The binder covered a surface of a DUF86 domain-containing protein from Actinomycetes that was made up of two helical stretches and the loop between them. The helices presented aliphatic side chains bordered by basic and polar ones, while the loop offered aromatic and acidic residues and exposed backbone.

The target sequence was: MNQAGDSNQVQRTLKDILDFADEVDQYVIALGESNFHEHRPTEYVAEALLHRIGEAISRLPEDFTAAHPEVSWQKMKSMRNVVAHEYGFIDYHIVWRALSTKLPEDVAAIERILRHGDLSTPASP

The starting design, a nanobody (VHH) of 115 residues, was: QLQLVESGGGLVQAGGSMRLSCAASRNIAGDPMGWHRQAPGKQRELVAKIYLTSTTYADSVKGRFTISRDNTKNTVYLQMNSLKVEDTAVYYCAALDADTFDIYWGQGTQVTVSS

Backbone model:
């Protein structure tokens, strides 16, 4: 982020990502692994939220995401693949691990970025 | 990056058998793997998938097709028995990278079942 306006937009986008991830936690994870396995609408909710996370990441400047490799940006964008019905690879163990373990790792990294105000991009004078 | 290369396709008579192979460019033991097919004018459909010890089959191929893998060769197989004309399609190997969640596809191999 090279300017104050860009920093504000990056901050808003990061908060959007965190809000969507919190909704995954609230509406999918908090209901339990058993419910996820037995309740197909929960899978659709997860897919919709993961899609929104991916679109939000696409709004981030490439310089910013390159400056923060501690977040697995491409992995977060690809997480919807584990719930996408058109691929047929839905395996609830993989999906649950993605949502309950992998997503929180990236969420924690984003929270650290916001907490420390580290919204800059590399090589900005 | 994961490259998948299918082989083993070709022409076979109805009632015959054929084995497809999918060679992966790295270890795939922890990744979901599958075979899909696309007949002319139809949507691509899952045929079989394997993850760890779990296998799943499309209803249209249950009892006739078997998915397996050899992790020492990074290879997934589809054994197709009692082939029917409606099994004619391009068959694609696919993988989900369990760490990045990217999906990888092979270029496909033609299977043609003649009556």
């Amino acid at each position: 982020m090279n300017q104050a306006g860009d920093s504000n937009q990056v901050q808003r986008t990061l908060k959007d990502i965190l809000d969507f991830a919190d909704e995954v936690d609230q509406y999918v994870i908090a209901l339990g692994e058993s419910n996820f396995h037995e309740h197909r609408p929960t899978e659709y909710v997860a897919e919709a939220l993961l899609h929104r996370i991916g679109e939000a990441i696409s709004r981030l400047p490439e310089d910013f995401t390159a400056a923060h490799p501690e977040v697995s940006w491409q992995k977060m964008k690809s997480m919807r693949n584990v719930v996408a019905h058109e691929y047929g690879f839905i395996d609830y163990h993989i999906v649950w691990r993605a949502l309950s373990t992998k997503l929180p790792e990236d969420v924690a990294a984003i929270e650290r970025i916001l907490r420390h105000g580290d919204l800059s991009t590399p090589a900005s004078p | 990056q994961l490259q998948l290369v299918e082989s083993g396709g070709g022409l076979v008579q109805a009632g015959g058998s054929m084995r497809l192979s999918c060679a992966a460019s790295r270890n795939i033991a922890g990744d979901p793997m599958g075979w899909h097919r696309q007949a002319p004018g139809k949507q691509r459909e899952l045929v079989a998938k394997i993850y760890l010890t779990s296998t799943t089959y499309a209803d249209s191929v249950k009892g006739r097709f078997t998915i397996s893998r050899d992790n020492t060769k990074n290879t997934v197989y589809l054994q197709m028995n009692s082939l029917k004309v409606e099994d004619t399609a391009v068959y694609y190997c696919a993988a989900l990278d369990a760490d990045t969640f990217d999906i990888y596809w092979g270029q496909g191999t033609q299977v043609t079942v003649s009556s």

Residues were numbered sequentially along each chain, not by an antibody scheme. All structures and outcomes described here were computed, and none was tested experimentally. Each variant was made from the best design so far, initially the starting design, and its substitutions were carried forward only if it improved on that design.

The first variant combined F101S and D102S in CDR3. The binder's Phe101 had lain against target Lys75, Ser78, Met79, Val82, Ala98 and Lys102, with a backbone hydrogen bond to Asn81, and its Asp102 had hydrogen-bonded to target Ser78. The predicted consequence for complex formation was a large loss. No reliable binding mode emerged. Serine probably could not fill the space left by the ring, although the two substitutions could not be separated.

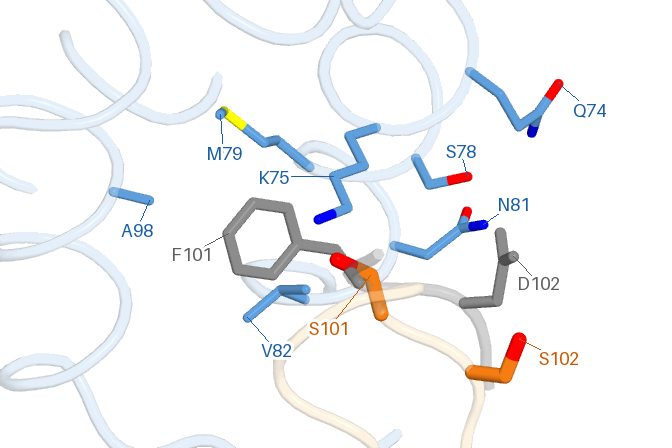
F101S and D102S are shown beside target Lys75, Ser78, Met79 and Val82, with old side chains in gray, new ones in orange and target residues in blue. Each close-up shows one of several predicted models, with close polar atoms joined by dashes; the text follows the consensus of the predictions, so the two can differ.

Y51K replaced a CDR2 tyrosine that had rested on target Asp91 and Ile94. This variant was predicted to perform on par with the best design so far. Lysine kept only the contact with Asp91, and the binder's Lys49 lost its hydrogen bond to the backbone of target Ile90. A positive charge near the aspartate may have offset these losses.

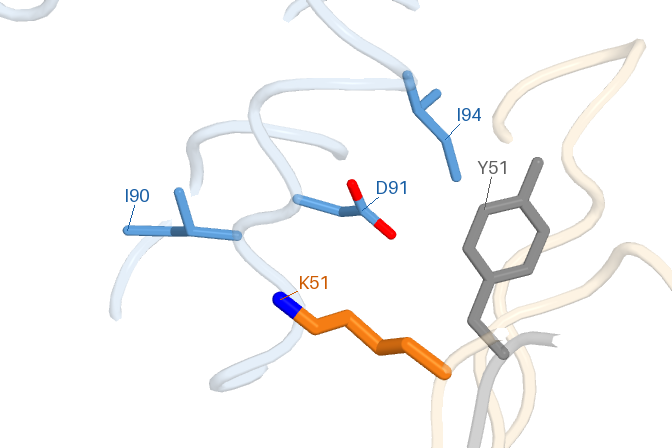
Y51K is shown with target Ile90, Asp91 and Ile94.

F101V put a small branched side chain in place of the ring that spanned both target helices. Upon this substitution, the modelled complex formed less readily. The binder could not be placed with confidence, which suggested that hydrophobicity was insufficient here without the reach of phenylalanine.

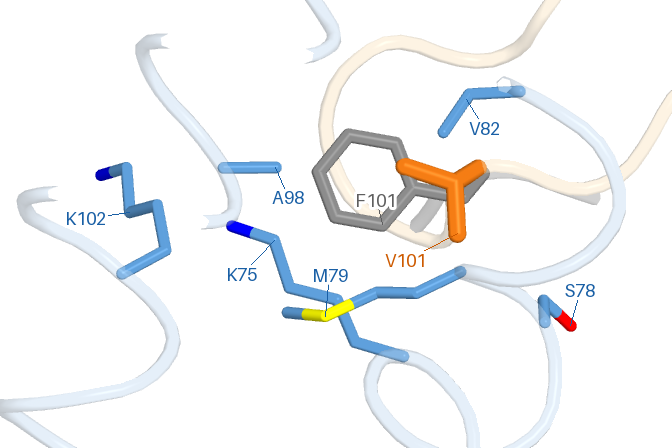
F101V is shown among target Lys75, Met79, Val82 and Ala98.

Y51K was next paired with A94M in CDR3, altering the tyrosine beside target Asp91 and Ile94 and an alanine that had touched target Phe89. The binder ended up with about the same predicted binding as before. Its Met94 stayed on Phe89, which its Ile103 no longer contacted, and its Lys51 took over from Lys49 the hydrogen bond to the backbone of target Ile90. Although the backbone of binder Asp99 also reached target Lys75, the changes seemed largely to trade one contact for another.

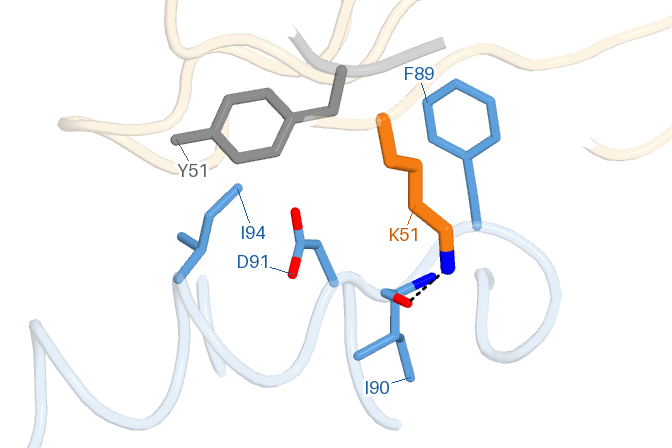
Y51K is shown near target Phe89, Ile90, Asp91 and Ile94.

K49N and L96F changed the CDR2 lysine that had bonded to the backbone of target Gly88 and Ile90, and a CDR3 leucine set against target Val82 and Phe89. As modelled, the pair appeared to leave binding unaffected. Asn49 lay against Phe89, while Phe96 extended to target Asn81, Ile90 and Ile94 as well as the leucine's partners. Broader packing may have compensated for the missing hydrogen bonds.

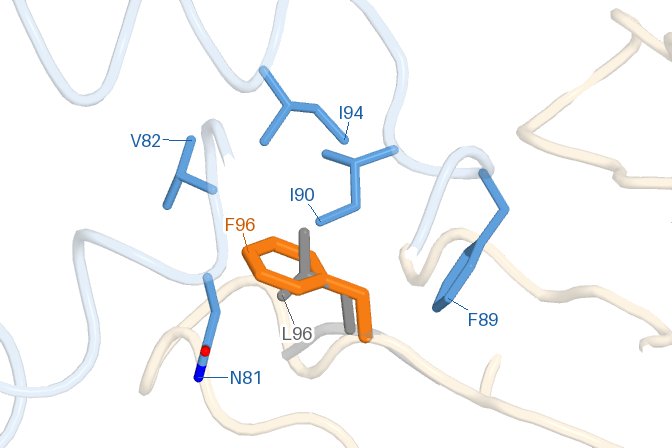
L96F is shown with target Asn81, Val82, Phe89, Ile90 and Ile94.

F101G removed the binder side chain lodged among target Met79, Val82 and Ala98. The computed effect on complex formation was a large loss. No dependable arrangement of the chains was found. The penalty exceeded that of valine, plausibly because glycine preserved none of the packing and also loosened CDR3.

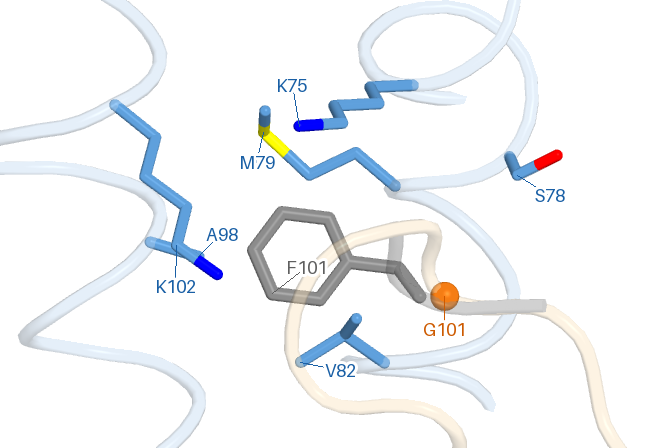
F101G is shown with target Ser78, Met79, Val82 and Ala98.

T100S and F101D altered the same ring and the preceding threonine, which had only grazed target Lys75 and Ser78. The variant was predicted to perform far worse than the best design so far. Its position on the target was uncertain. The cost of burying a carboxylate among nonpolar residues was the likeliest cause, though T100S was not examined alone.

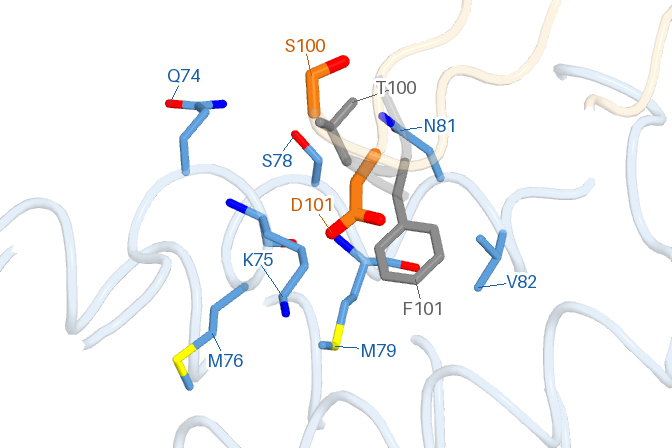
F101D and T100S are laid onto the earlier design's pose, beside target Lys75, Ser78, Met79 and Val82.

G34E introduced an acidic side chain into CDR1, where glycine had made marginal contact with target Phe89. Upon this substitution, the complex was predicted to form about as readily. Glu34 merely brushed target Tyr87, against which the binder's His36 now packed. The glutamate apparently engaged the target too lightly to matter.

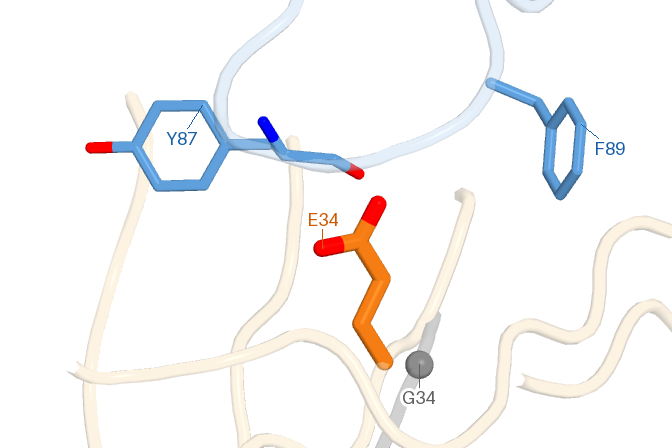
G34E is shown with target Tyr87 and Phe89.

A94Y and F101V enlarged the binder's alanine at target Phe89 and shortened its phenylalanine between the helices. The binder ended up with far worse predicted binding. No credible complex was obtained. Because F101V alone had cost less, tyrosine probably added a penalty in this setting, perhaps by crowding the target loop.

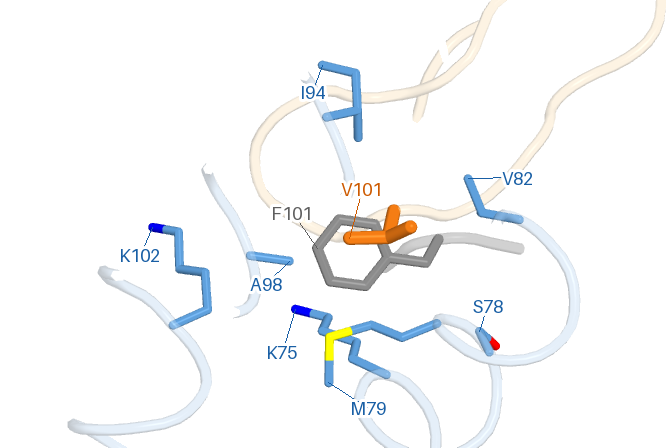
F101V is shown near target Met79, Val82, Ile94 and Ala98.

Y51R placed arginine where the binder's tyrosine had met target Asp91 and Ile94. In the model, this appeared to leave binding essentially unchanged. Arg51 formed a salt bridge with Asp91 but gave up Ile94, and binder Asp99 paired with target Arg97. Surface salt bridges compete with water, so they may have done no more than repay the lost packing.

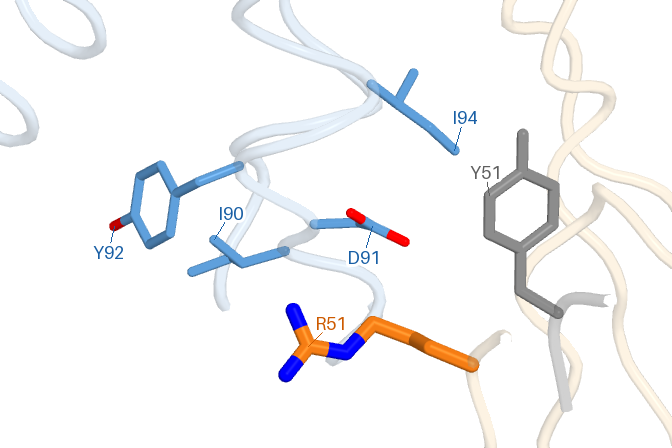
Y51R is shown with target Ile90, Asp91, Tyr92 and Ile94.

L96G and F101W removed the binder's leucine on target Val82 and Phe89 and enlarged its ring between the helices. The predicted result for complex formation was a large loss. The binder found no well-defined position. Lost leucine packing, a more flexible CDR3 or an oversized indole could each have contributed.

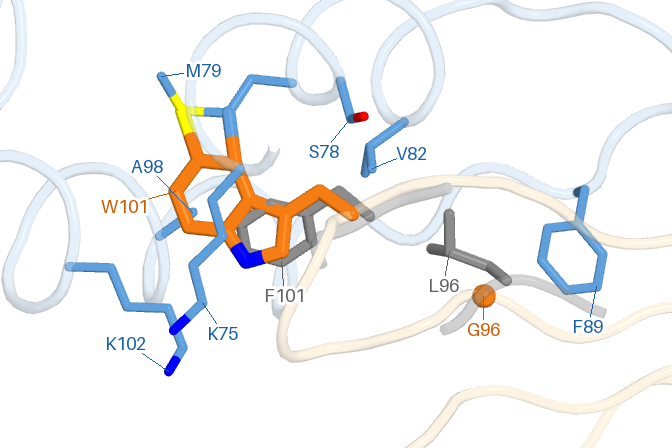
F101W and L96G are shown with target Met79, Val82, Phe89 and Ala98.

M33L and I103T changed a CDR1 methionine in faint contact with target Phe89 and a CDR3 isoleucine lying against target Asn81, Tyr87 and Phe89. This variant was predicted to perform better than the best design so far, and both substitutions were carried forward. Each new residue kept the partners of the old, so the contacts neither explained the gain nor showed which substitution produced it.

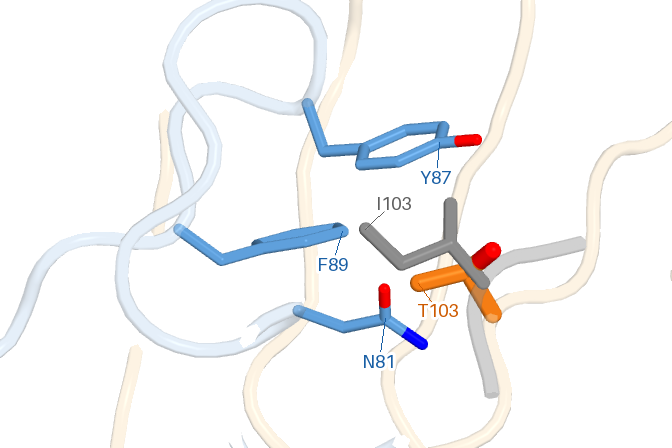
I103T is shown with target Asn81, Tyr87 and Phe89.

In that background, L96R replaced a leucine that now touched target Asn81, Val82 and Phe89. Upon this substitution, the modelled complex formed far less readily. Its geometry could not be assigned reliably. A long, charged side chain was presumably ill suited to this mostly nonpolar site.

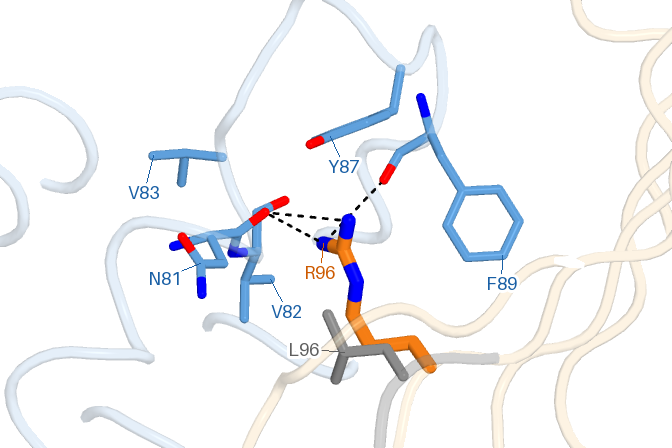
L96R is shown beside target Asn81, Val82, Tyr87 and Phe89.

L33V and F101R altered the binder's leucine at the fringe of target Phe89 and its phenylalanine between the helices, whose partners now included target Ile94. The binder ended up with much poorer predicted binding. No convincing interface was modelled. Arginine probably suited the nonpolar site no better than aspartate had, although a contribution from L33V could not be excluded.

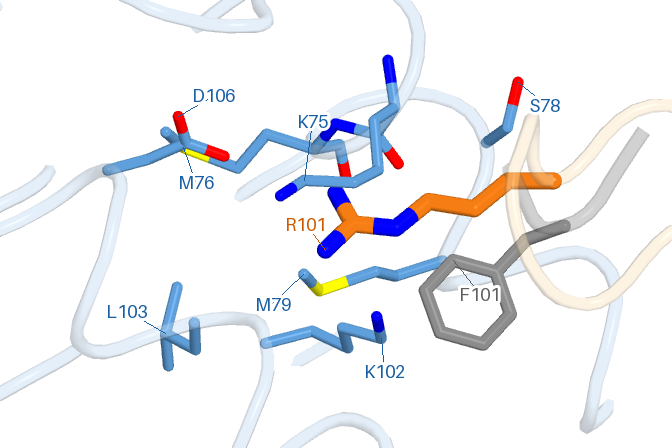
F101R is laid onto the earlier design's pose, near target Lys75, Met79, Lys102 and Asp106.

P32L replaced a CDR1 proline that had rested against target Phe89 and Ile94. As modelled, it appeared to enhance binding, and it was retained. Leu32 contacted target Phe89 and Asp91, while in the binder's framework Arg44 packed against target Tyr87 and Leu46 formed a main-chain hydrogen bond with it. Other contacts lapsed, including those of binder Lys49 with target Gly88 and binder Leu96 with target Phe89. Exchanging the rigid proline for a longer side chain may have let the target loop settle more favorably.

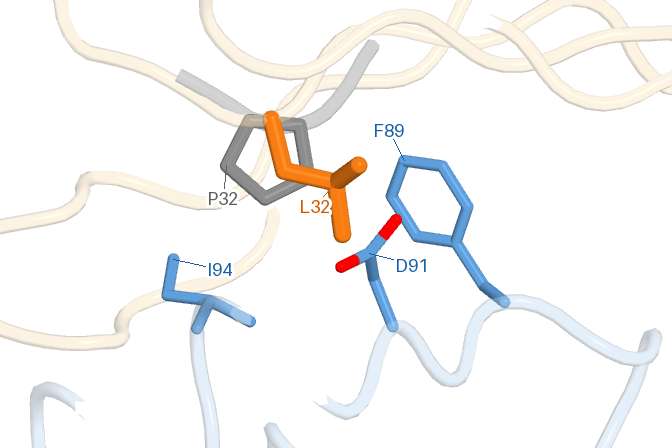
P32L is shown with target Phe89, Asp91 and Ile94.

T103M lengthened a CDR3 residue that by then scarcely reached target Asn81. The predicted consequence for complex formation was a large gain, and the substitution was kept. Met103 lay against target Glu86 and Phe89. Binder Arg44 formed a salt bridge with Glu86, binder Leu32 reached target Ile90, and binder Lys49 regained the backbone of target Gly88, while His36 and Arg44 released target Tyr87. The long, flexible methionine probably supported a better fit of the whole target loop.

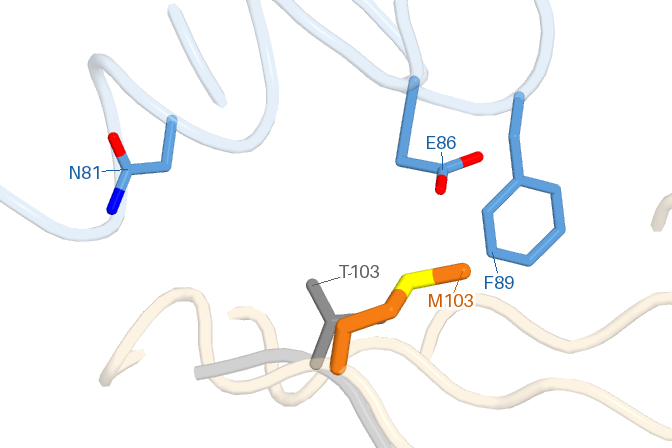
T103M is shown with target Asn81, Glu86 and Phe89.

The best design overall differed from the start by P32L, M33L and I103M, and was predicted to bind far better. Its sequence was: QLQLVESGGGLVQAGGSMRLSCAASRNIAGDLLGWHRQAPGKQRELVAKIYLTSTTYADSVKGRFTISRDNTKNTVYLQMNSLKVEDTAVYYCAALDADTFDMYWGQGTQVTVSS

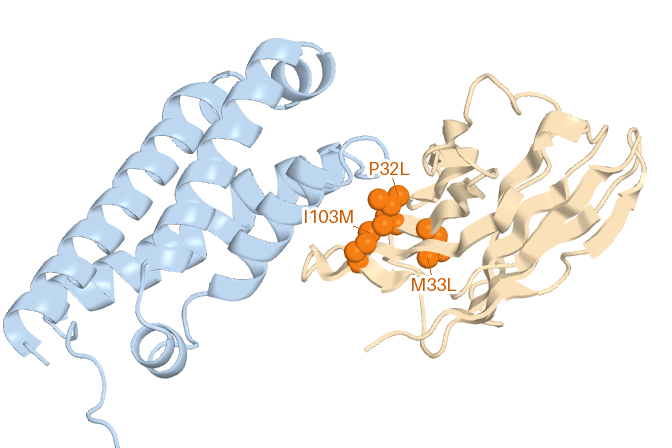
The final complex is shown with the target in pale blue, the binder in pale orange and the side chains that differ from the start as orange spheres.

Taken together, the predictions favored a binder that set an aromatic ring between the target helices and surrounded the intervening loop with nonpolar side chains. Binder Phe101 supplied the ring, finally lying among target Met79, Val82, Ile90, Ile94, Val95 and Ala98. Every variant lacking it fared worse, though only valine and glycine were examined alone. Binder position 96 appeared to need a sizeable hydrophobic residue, either leucine or, alongside K49N, phenylalanine. Around target Phe89, the models preferred leucine at binder position 32 and methionine at 103, accompanied by the salt bridge from Arg44 and the hydrogen bonds from Lys49 to the target backbone. Added charge at binder positions 34 and 51 was tolerated without predicted benefit. What the predictions disfavored most was shrinking the side chain at position 101 or bringing charge into the nonpolar sites occupied by Leu96 and Phe101.